# Side-chain swaps in a minibinder against Immunity protein 26

A tyrosine on a helix near the end of the target chain marks this site, with side chains from separate strands and a loop of the binder gathered around it. The target is Immunity protein 26 from Flavobacterium, possibly a single domain of it, and the design is a 67-residue minibinder.

Target sequence: MAKKIKRGDIFKVIENGEVRYFQYFYTDPNYLGGDLIWIFNLNKETQDFNEILNSGYSFYFYTKIVAGIKMKKWEFLTNIEIEEKMNFYPSFRWRDIETGLWYKLQYDKKLLLGMTLNDEELKIPVVSFQFPVGAIEFIVEGADFFTKYTVESDTKYFEINKRF

Starting binder: MKEIIIEAVGGKIAIVIESRDEYKVSVHFYGDLEKNKKLSKFLSKLDDDPTVKQIIEAIRKLIKKLS

Predicted complex (target, then binder):
């Protein structure tokens, strides 16, 4: 029987000579059912788990960790208790297609952002699910690449939506 | 090579399936959050790392059930 993932599990990604680490926090009960991961800043191989933790967290999104394990896209490394300061639900942005208004979603709370988003609000990830192969690209390329990708996707979606 | 495929349920849900290739797939959800919960539960049960075609077929089947 494959081991079930649990909060604090840290995984290692190796892709094209690039090394990255992420930590599993929880599986979303509200919107997507995805596994929330936080990607660490560290970008090199290490045997010192404190080096991973001390690098800090960079960004987050939902994926399917077990699928990535089965397809050998990442491997379990260790489990380290998540610090109390990280005991919160990160935010996601969502747009009501009937009104065109953007909202910030945090757990079950919905906060109105408005019709347009400023630069800081654009960094809040869209309500989305990243399958493992695509997730590896985001994990390796980093937060700026992920933000640019999601903003470009929003732009294309709303252009198409205007035509409907 | 981005592909955007939009599926809608009477203007209440927009499901955007975005693929940079056969396996690099993102699924974005807009609209009715309660129906998003049903879709998320379904997606969590998909086989390993599905192709974009398999994702589209699965979502279309689920949309029919939500109608």
């Amino acid at each position: 029987m494959a081991k079930k993932i649990k909060r604090g599990d840290i995984f290692k990604v190796i892709e094209n000579g690039e090394v990255r680490y992420f930590q599993y926090f929880y599986t979303d009960p509200n919107y997507l059912g995805g596994d929330l991961i936080w990607i660490f800043n560290l970008n090199k191989e290490t045997q010192d788990f404190n080096e991973i933790l001390n690098s800090g967290y960079s960004f987050y999104f939902y994926t399917k960790i077990v699928a990535g394990i089965k397809m050998k896209k990442w491997e379990f490394l260790t489990n380290i208790e998540i610090e109390e300061k990280m005991n919160f639900y990160p935010s996601f942005r969502w747009r009501d297609i009937e009104t065109g208004l953007w909202y910030k979603l945090q757990y079950d709370k919905k906060l109105l952002l408005g019709m347009t988003l400023n630069d800081e609000e654009l960094k809040i990830p869209v309500v989305s699910f990243q399958f493992p192969v695509g997730a590896i690209e985001f994990i390796v390329e980093g937060a700026d690449f992920f933000t640019k990708y999601t903003v470009e996707s929003d732009t294309k979606y709303f252009e198409i939506n205007k035509r409907f | 090579m981005k592909e955007i495929i939009i599926e809608a349920v009477g203007g209440k849900i927009a499901i955007v399936i975005e693929s940079r290739d056969e396996y690099k797939v993102s699924v974005h959800f807009y609209g009715d959050l309660e129906k998003n919960k049903k879709l998320s539960k379904f997606l969590s049960k998909l086989d390993d790392d599905p192709t974009v075609k398999q994702i589209i077929e699965a979502i279309r089947k689920l949309i029919k059930k939500l109608s």

That tyrosine is target Y157, contacted by binder I6, A14, V16 and Y30. Nearby, the binder's third strand pairs with the backbone of target V127, F129 and F131, and its first helix rests on the target loop around L32.

All structures and outcomes here are a model's predictions, untested by experiment. Each variant is built on and compared with the parent sequence, the best design up to that point.

## 1. I6T/R20E

With I6T/R20E, predicted affinity falls, and the parent sequence stays. In the parent, I6 on the first strand touches target Y157, while R20 on the second forms a salt bridge with target E137 and lies against F138 and Y149. The model cannot place the variant reliably. Glutamate plausibly repels E137, although the smaller, more polar threonine may also contribute.

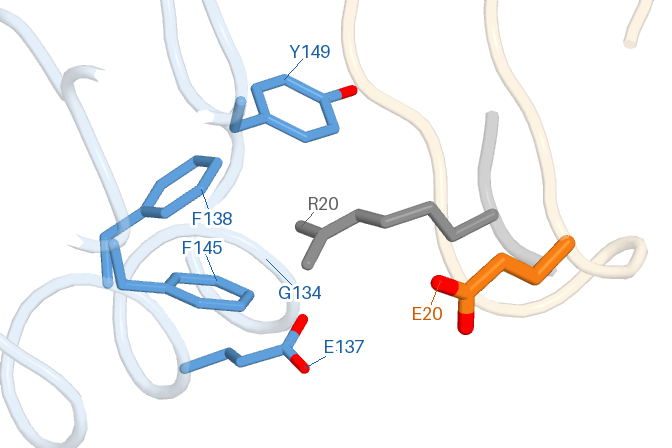
R20E laid onto the earlier design's pose, with the old side chain gray, the new one orange and target residues, including E137, F138 and Y149, blue. Only one of the repeated predictions is pictured each time, with dashes for its possible hydrogen bonds; a bond that most other predictions lack is treated as absent in the text.

## 2. I6V/S40T

I6V/S40T is predicted to be tolerated, with no gain, and is not kept. The shorter V6 loses steady contact with target Y157. In the first helix, S40 hydrogen-bonds to the backbone of target Y31 and L32; T40 keeps the Y31 bond and rests against both residues. The contact made by I6 appears dispensable.

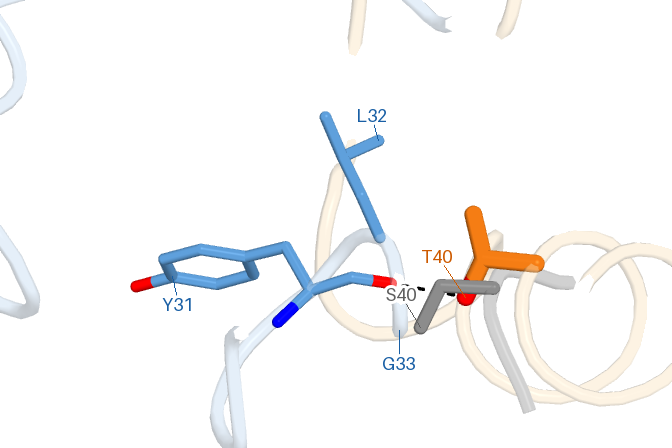
S40T beside target Y31, L32 and G33.

## 3. S26R/F29I

The S26R/F29I variant is less likely to bind, by the model, and is dropped. Both swaps lie in the third strand, where S26 hydrogen-bonds to target Q130, and F29 touches target L32 while pairing with the V127 backbone. No dependable pose emerges. Arginine may be hard to accommodate, or isoleucine may replace the flat ring poorly.

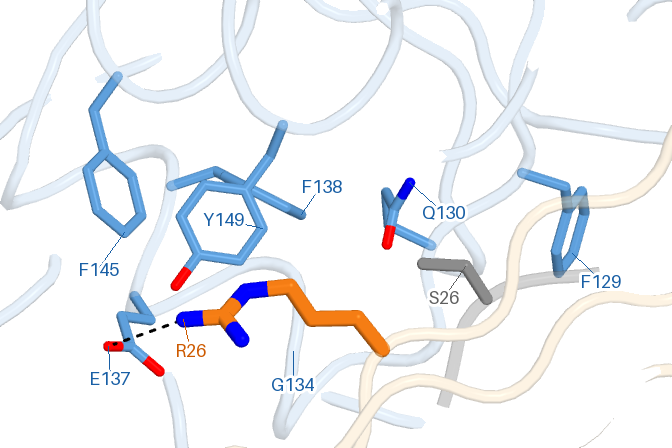
S26R among target Q130, E137, F138 and Y149.

## 4. I6V/E18N

Predicted affinity holds about level with I6V/E18N, so the parent sequence stands. V6 again loses target Y157. On the second strand, E18 hydrogen-bonds to target Y149 and S153, and the shorter, neutral N18 still bonds to both, with the Y149 bond now involving backbone. A negative charge seems unnecessary here.

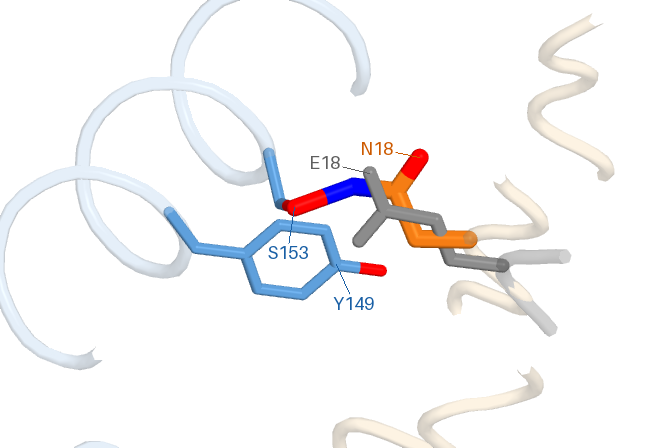
E18N with target Y149 and S153.

## 5. K12Y/V25S/S26N

K12Y/V25S/S26N is predicted to bind more weakly and is set aside. In the parent, K12 on the second strand only grazes target I97 and E98, V25 pairs with and lies against target F131, and S26 bonds to target Q130. The variant's placement is uncertain. Losing a hydrophobic partner for F131 is a reasonable suspect, but the swaps cannot be separated.

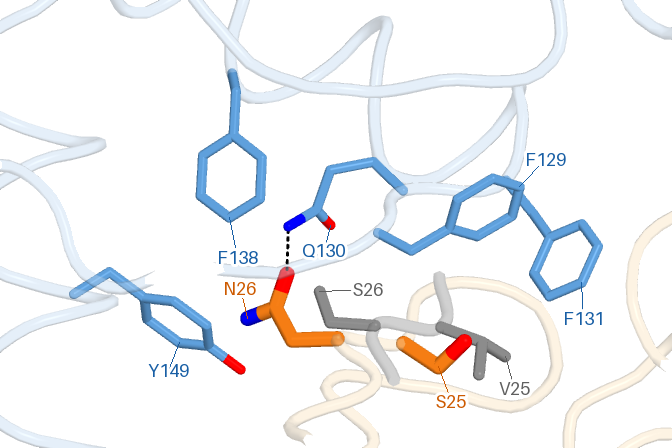
V25S/S26N near target F129, Q130 and F131.

## 6. H28Y/Y30F/N36A

The swaps H28Y/Y30F/N36A are predicted to destabilize the complex, and none is kept. Parent H28 touches target V126 and S128, while N36 only brushes target Y31 and W94. Binder Y30, in the loop after the third strand, nestles among target R95, I97, W102, V126, Y157 and F158 and hydrogen-bonds to D154. Phenylalanine lacks the hydroxyl for such a bond, and Y28 adds bulk. Without a trustworthy pose, either explanation is tentative.

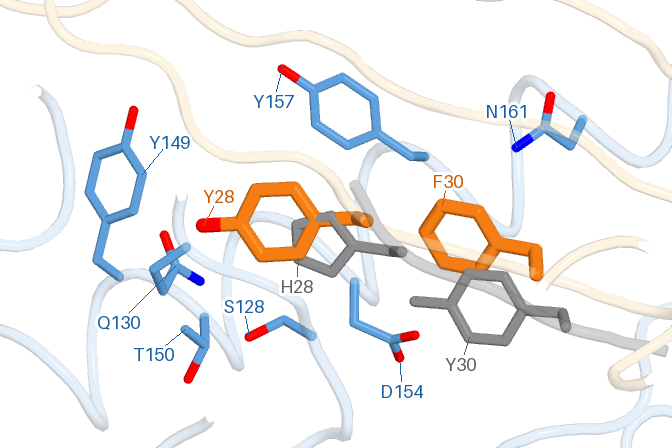
H28Y/Y30F with target S128, T150, D154 and Y157.

## 7. R20L/S40Y

Predicted affinity falls for R20L/S40Y, leaving the parent sequence in place. Leucine cannot reproduce the R20 salt bridge to target E137, and tyrosine puts a large ring where S40 sits close to the backbone of target Y31 and L32. Either could be responsible, and the model settles on no clear arrangement.

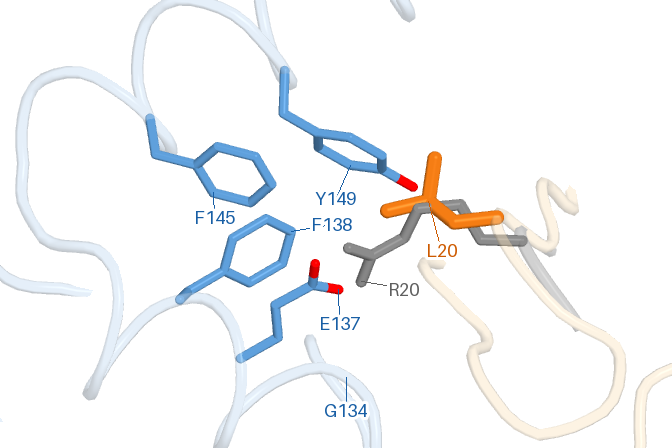
R20L near target E137, F138 and Y149.

## 8. G11A/Y30Q

G11A/Y30Q is predicted to be damaging and is discarded. Loop residue G11 has only marginal contact with target I97 and E98, whereas Y30 is surrounded by target side chains. The variant has no reliable placement. Glutamine can hydrogen-bond but offers no ring to target I97, Y157 and F158, a likely cost, though replacing glycine could also strain its loop.

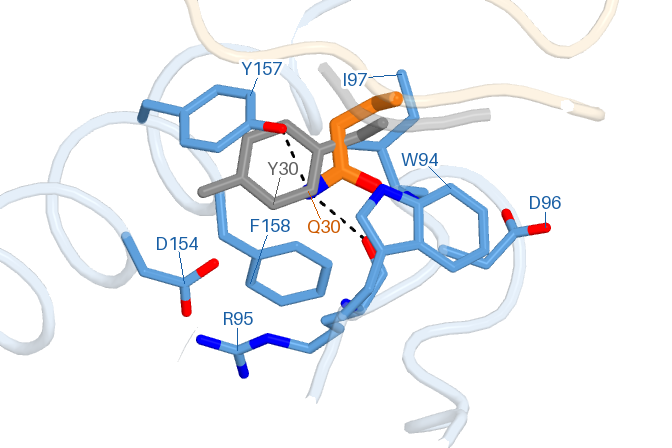
Y30Q among target R95, I97, D154, Y157 and F158.

## 9. S26L/N36I

By the model, S26L/N36I is about as likely to bind as the parent sequence, which is retained. L26 trades the hydrogen bond to target Q130 for packing against Y149, and I36 remains peripheral in the first helix. Elsewhere, binder E18 gains a salt bridge to target K156, while V25 loses its backbone bond to target F131. Gains and losses may roughly cancel.

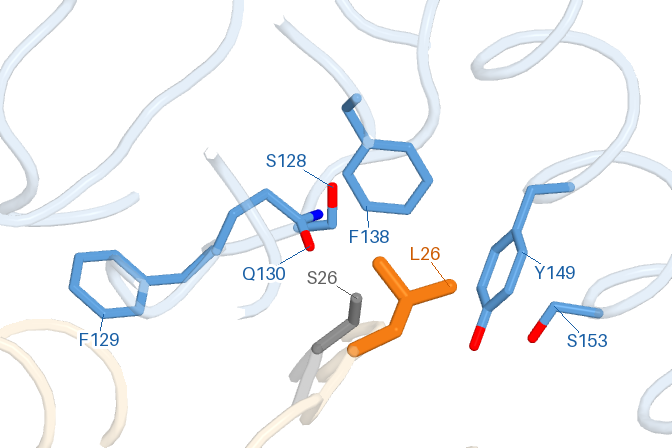
S26L with target Q130, F138 and Y149.

## 10. E3I/I5E/P50L

With E3I/I5E/P50L, predicted affinity rises, and this variant becomes the parent sequence. Positions 3 and 5 on the first strand previously had no steady target contact. Now I3 lies against target Y157, and E5 hydrogen-bonds to that tyrosine and forms a salt bridge with target R163. In a binder loop, L50 gives up the contact of proline with target F131. The newly engaged strand is the likeliest source of the gain, although no swap is tested alone.

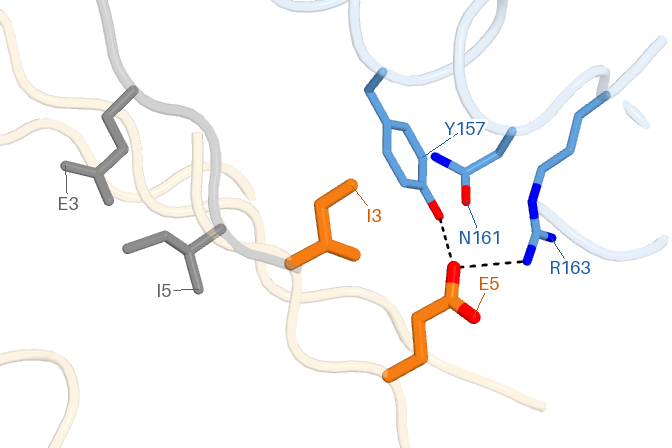
E3I/I5E, with the old binder laid onto the new pose, beside target Y157, N161 and R163.

## 11. E18N/V25I

E18N/V25I is predicted to bind much more tightly, and both swaps carry forward. In this parent, E18 merely rests on target Y149, whereas N18 also hydrogen-bonds to Y149 and S153. I25 preserves the backbone pairing and packing with target F131 while offering more hydrophobic surface. Binder M1 also picks up target Y149 and E152. Since E18N makes little difference alongside I6V in variant 4, the gain may come from I25, from the altered first strand suiting N18, or from both.

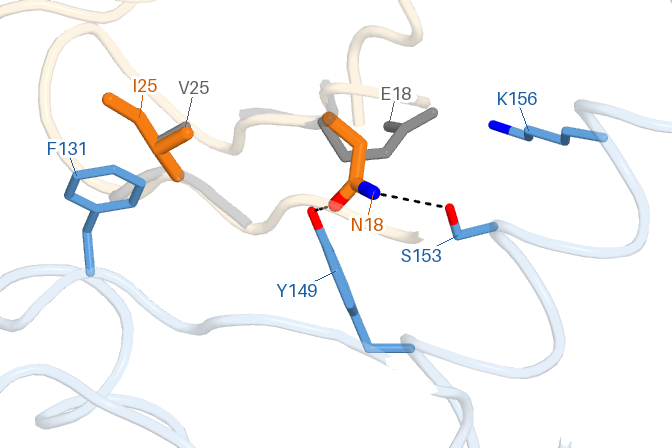
E18N/V25I with target F131, Y149, S153 and K156.

## 12. I13L/N18E

Predicted affinity falls sharply with I13L/N18E, and the parent sequence stays. Position 13, on the second strand, goes from grazing target I97 to no steady contact. E18 holds on to target Y149 but lacks the S153 bond, and binder H28 loses target T150 and D154. The drop occurs with I25 still present, suggesting that asparagine matters in this background, though L13 could also disturb the binder's own packing.

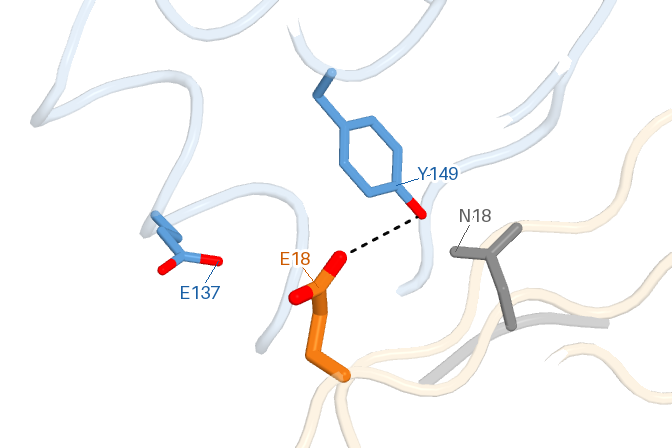
N18E, with the old binder laid onto the new pose, near target E137 and Y149.

## 13. K12R/F29I

The model makes K12R/F29I far less likely to bind, so it is dropped. R12 presses against target I97 and E98, which lysine hardly reaches, but brings its positive charge near target R163. I29 keeps the contact with target L32 and the backbone bond to V127, yet no longer packs against V127. Binder K41 also loses contacts with target Y31 and L32. F29I features in the loss in variant 3 too, which hints that the ring matters, but charge repulsion may contribute here.

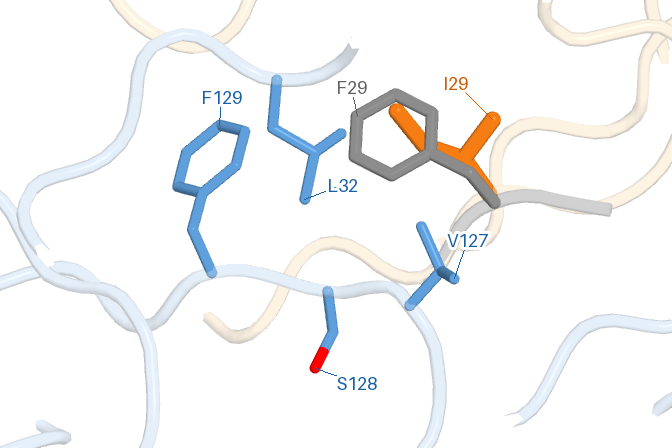
F29I beside target L32, V127, S128 and F129.

## 14. K41Q/S44M

K41Q/S44M is predicted to be advantageous and becomes the parent sequence. Both swaps are in the first helix. K41 engages the target loop from P29 to L32, whereas Q41 only skims G33. M44 retains the contact with target G33 and the backbone hydrogen bond with K64, and adds packing against G34, K64 and F129. Binder F29 gains target S128 and F129. The long, flexible methionine probably fills space that serine leaves open, outweighing the lost lysine contacts.

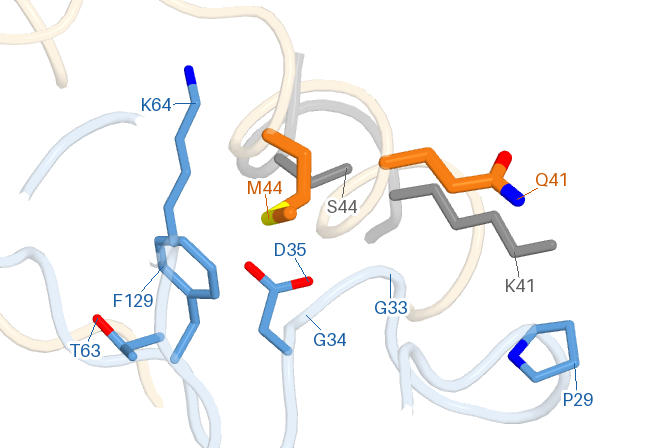
K41Q/S44M with target P29, G33, G34, K64 and F129.

## 15. S40T/I63L

S40T/I63L is predicted to bind more weakly and is not kept. T40 still touches target L32, but its hydrogen bond moves from the backbone of G33 to that of Y31. Position 63, in the second helix, has no steady target contact either way. Farther off, binder N18 loses its bond to target Y149. Because S40T is tolerated in variant 2, the cause may be the changed background or an internal effect of L63; the contacts do not settle it.

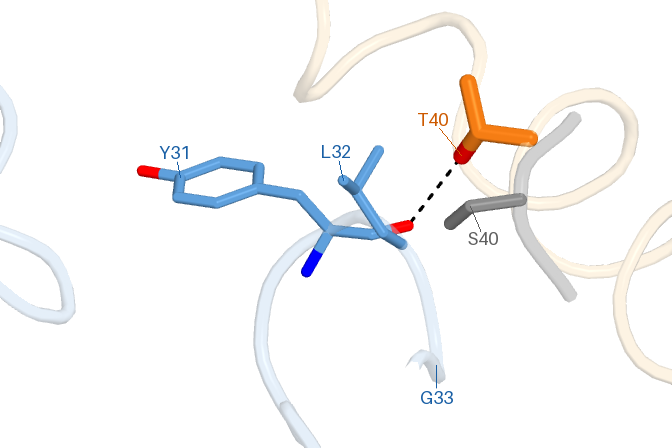
S40T against target Y31, L32 and G33.

## 16. H28P/N36I/S40T

H28P/N36I/S40T is predicted to destabilize the complex severely, and the parent sequence stands. H28 lies against target V126, S128 and T150 and hydrogen-bonds to D154, all of which P28 loses. I36 stays peripheral, and T40 bonds to the backbone of target L32 instead of G33. The binder shifts, and its M1 loses the target helix. Proline lacks an amide hydrogen and suits strands poorly, making it the leading suspect, especially as the other swaps each appear in a tolerated variant.

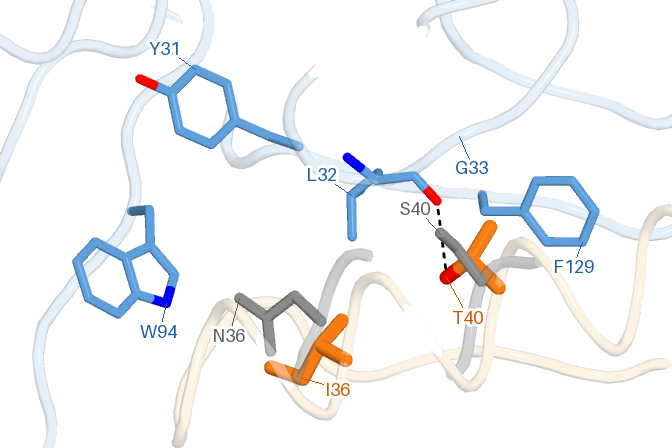
N36I/S40T near target Y31, L32, G33, W94 and F129.

## The resulting design

The best design is variant 14, which carries E3I/I5E/E18N/V25I/K41Q/S44M/P50L. It is predicted to bind much more tightly than the start, and its interface is modelled with confidence.

Final binder: MKIIEIEAVGGKIAIVINSRDEYKISVHFYGDLEKNKKLSQFLMKLDDDLTVKQIIEAIRKLIKKLS

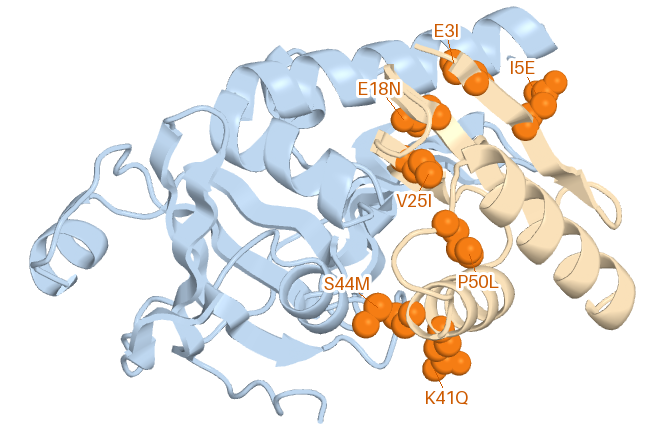
The whole final complex, with the target pale blue, the binder pale orange and side chains that differ from the start as orange spheres.

## What this target wants from a binder

The predictions favor an intact strand in which binder positions 25, 27 and 29 pair with the backbone of target F131, F129 and V127. They prefer hydrophobic isoleucine at 25, an aromatic ring at 29, and H28 and Y30, which combine ring packing with hydrogen bonds to target D154.

Along the target's helices, the favored design offers a hydrophobic side chain at binder position 3, acidic ones at 5 and 7 near target Y157 and R163, a neutral amide at 18 for target Y149 and S153, and arginine at 20 for target E137. On the binder's first helix, it has a small hydroxyl side chain at 40 and a long hydrophobic one at 44, reaching target F129. Binder positions 6, 26 and 36 tolerate some hydrophobic swaps.

The predictions argue against proline in the pairing strand, removing the ring at 29 or 30, losing the positive charge at 20, a small polar residue at 25 and bulk at 40. Every variant combines swaps, so each single-position preference remains an inference.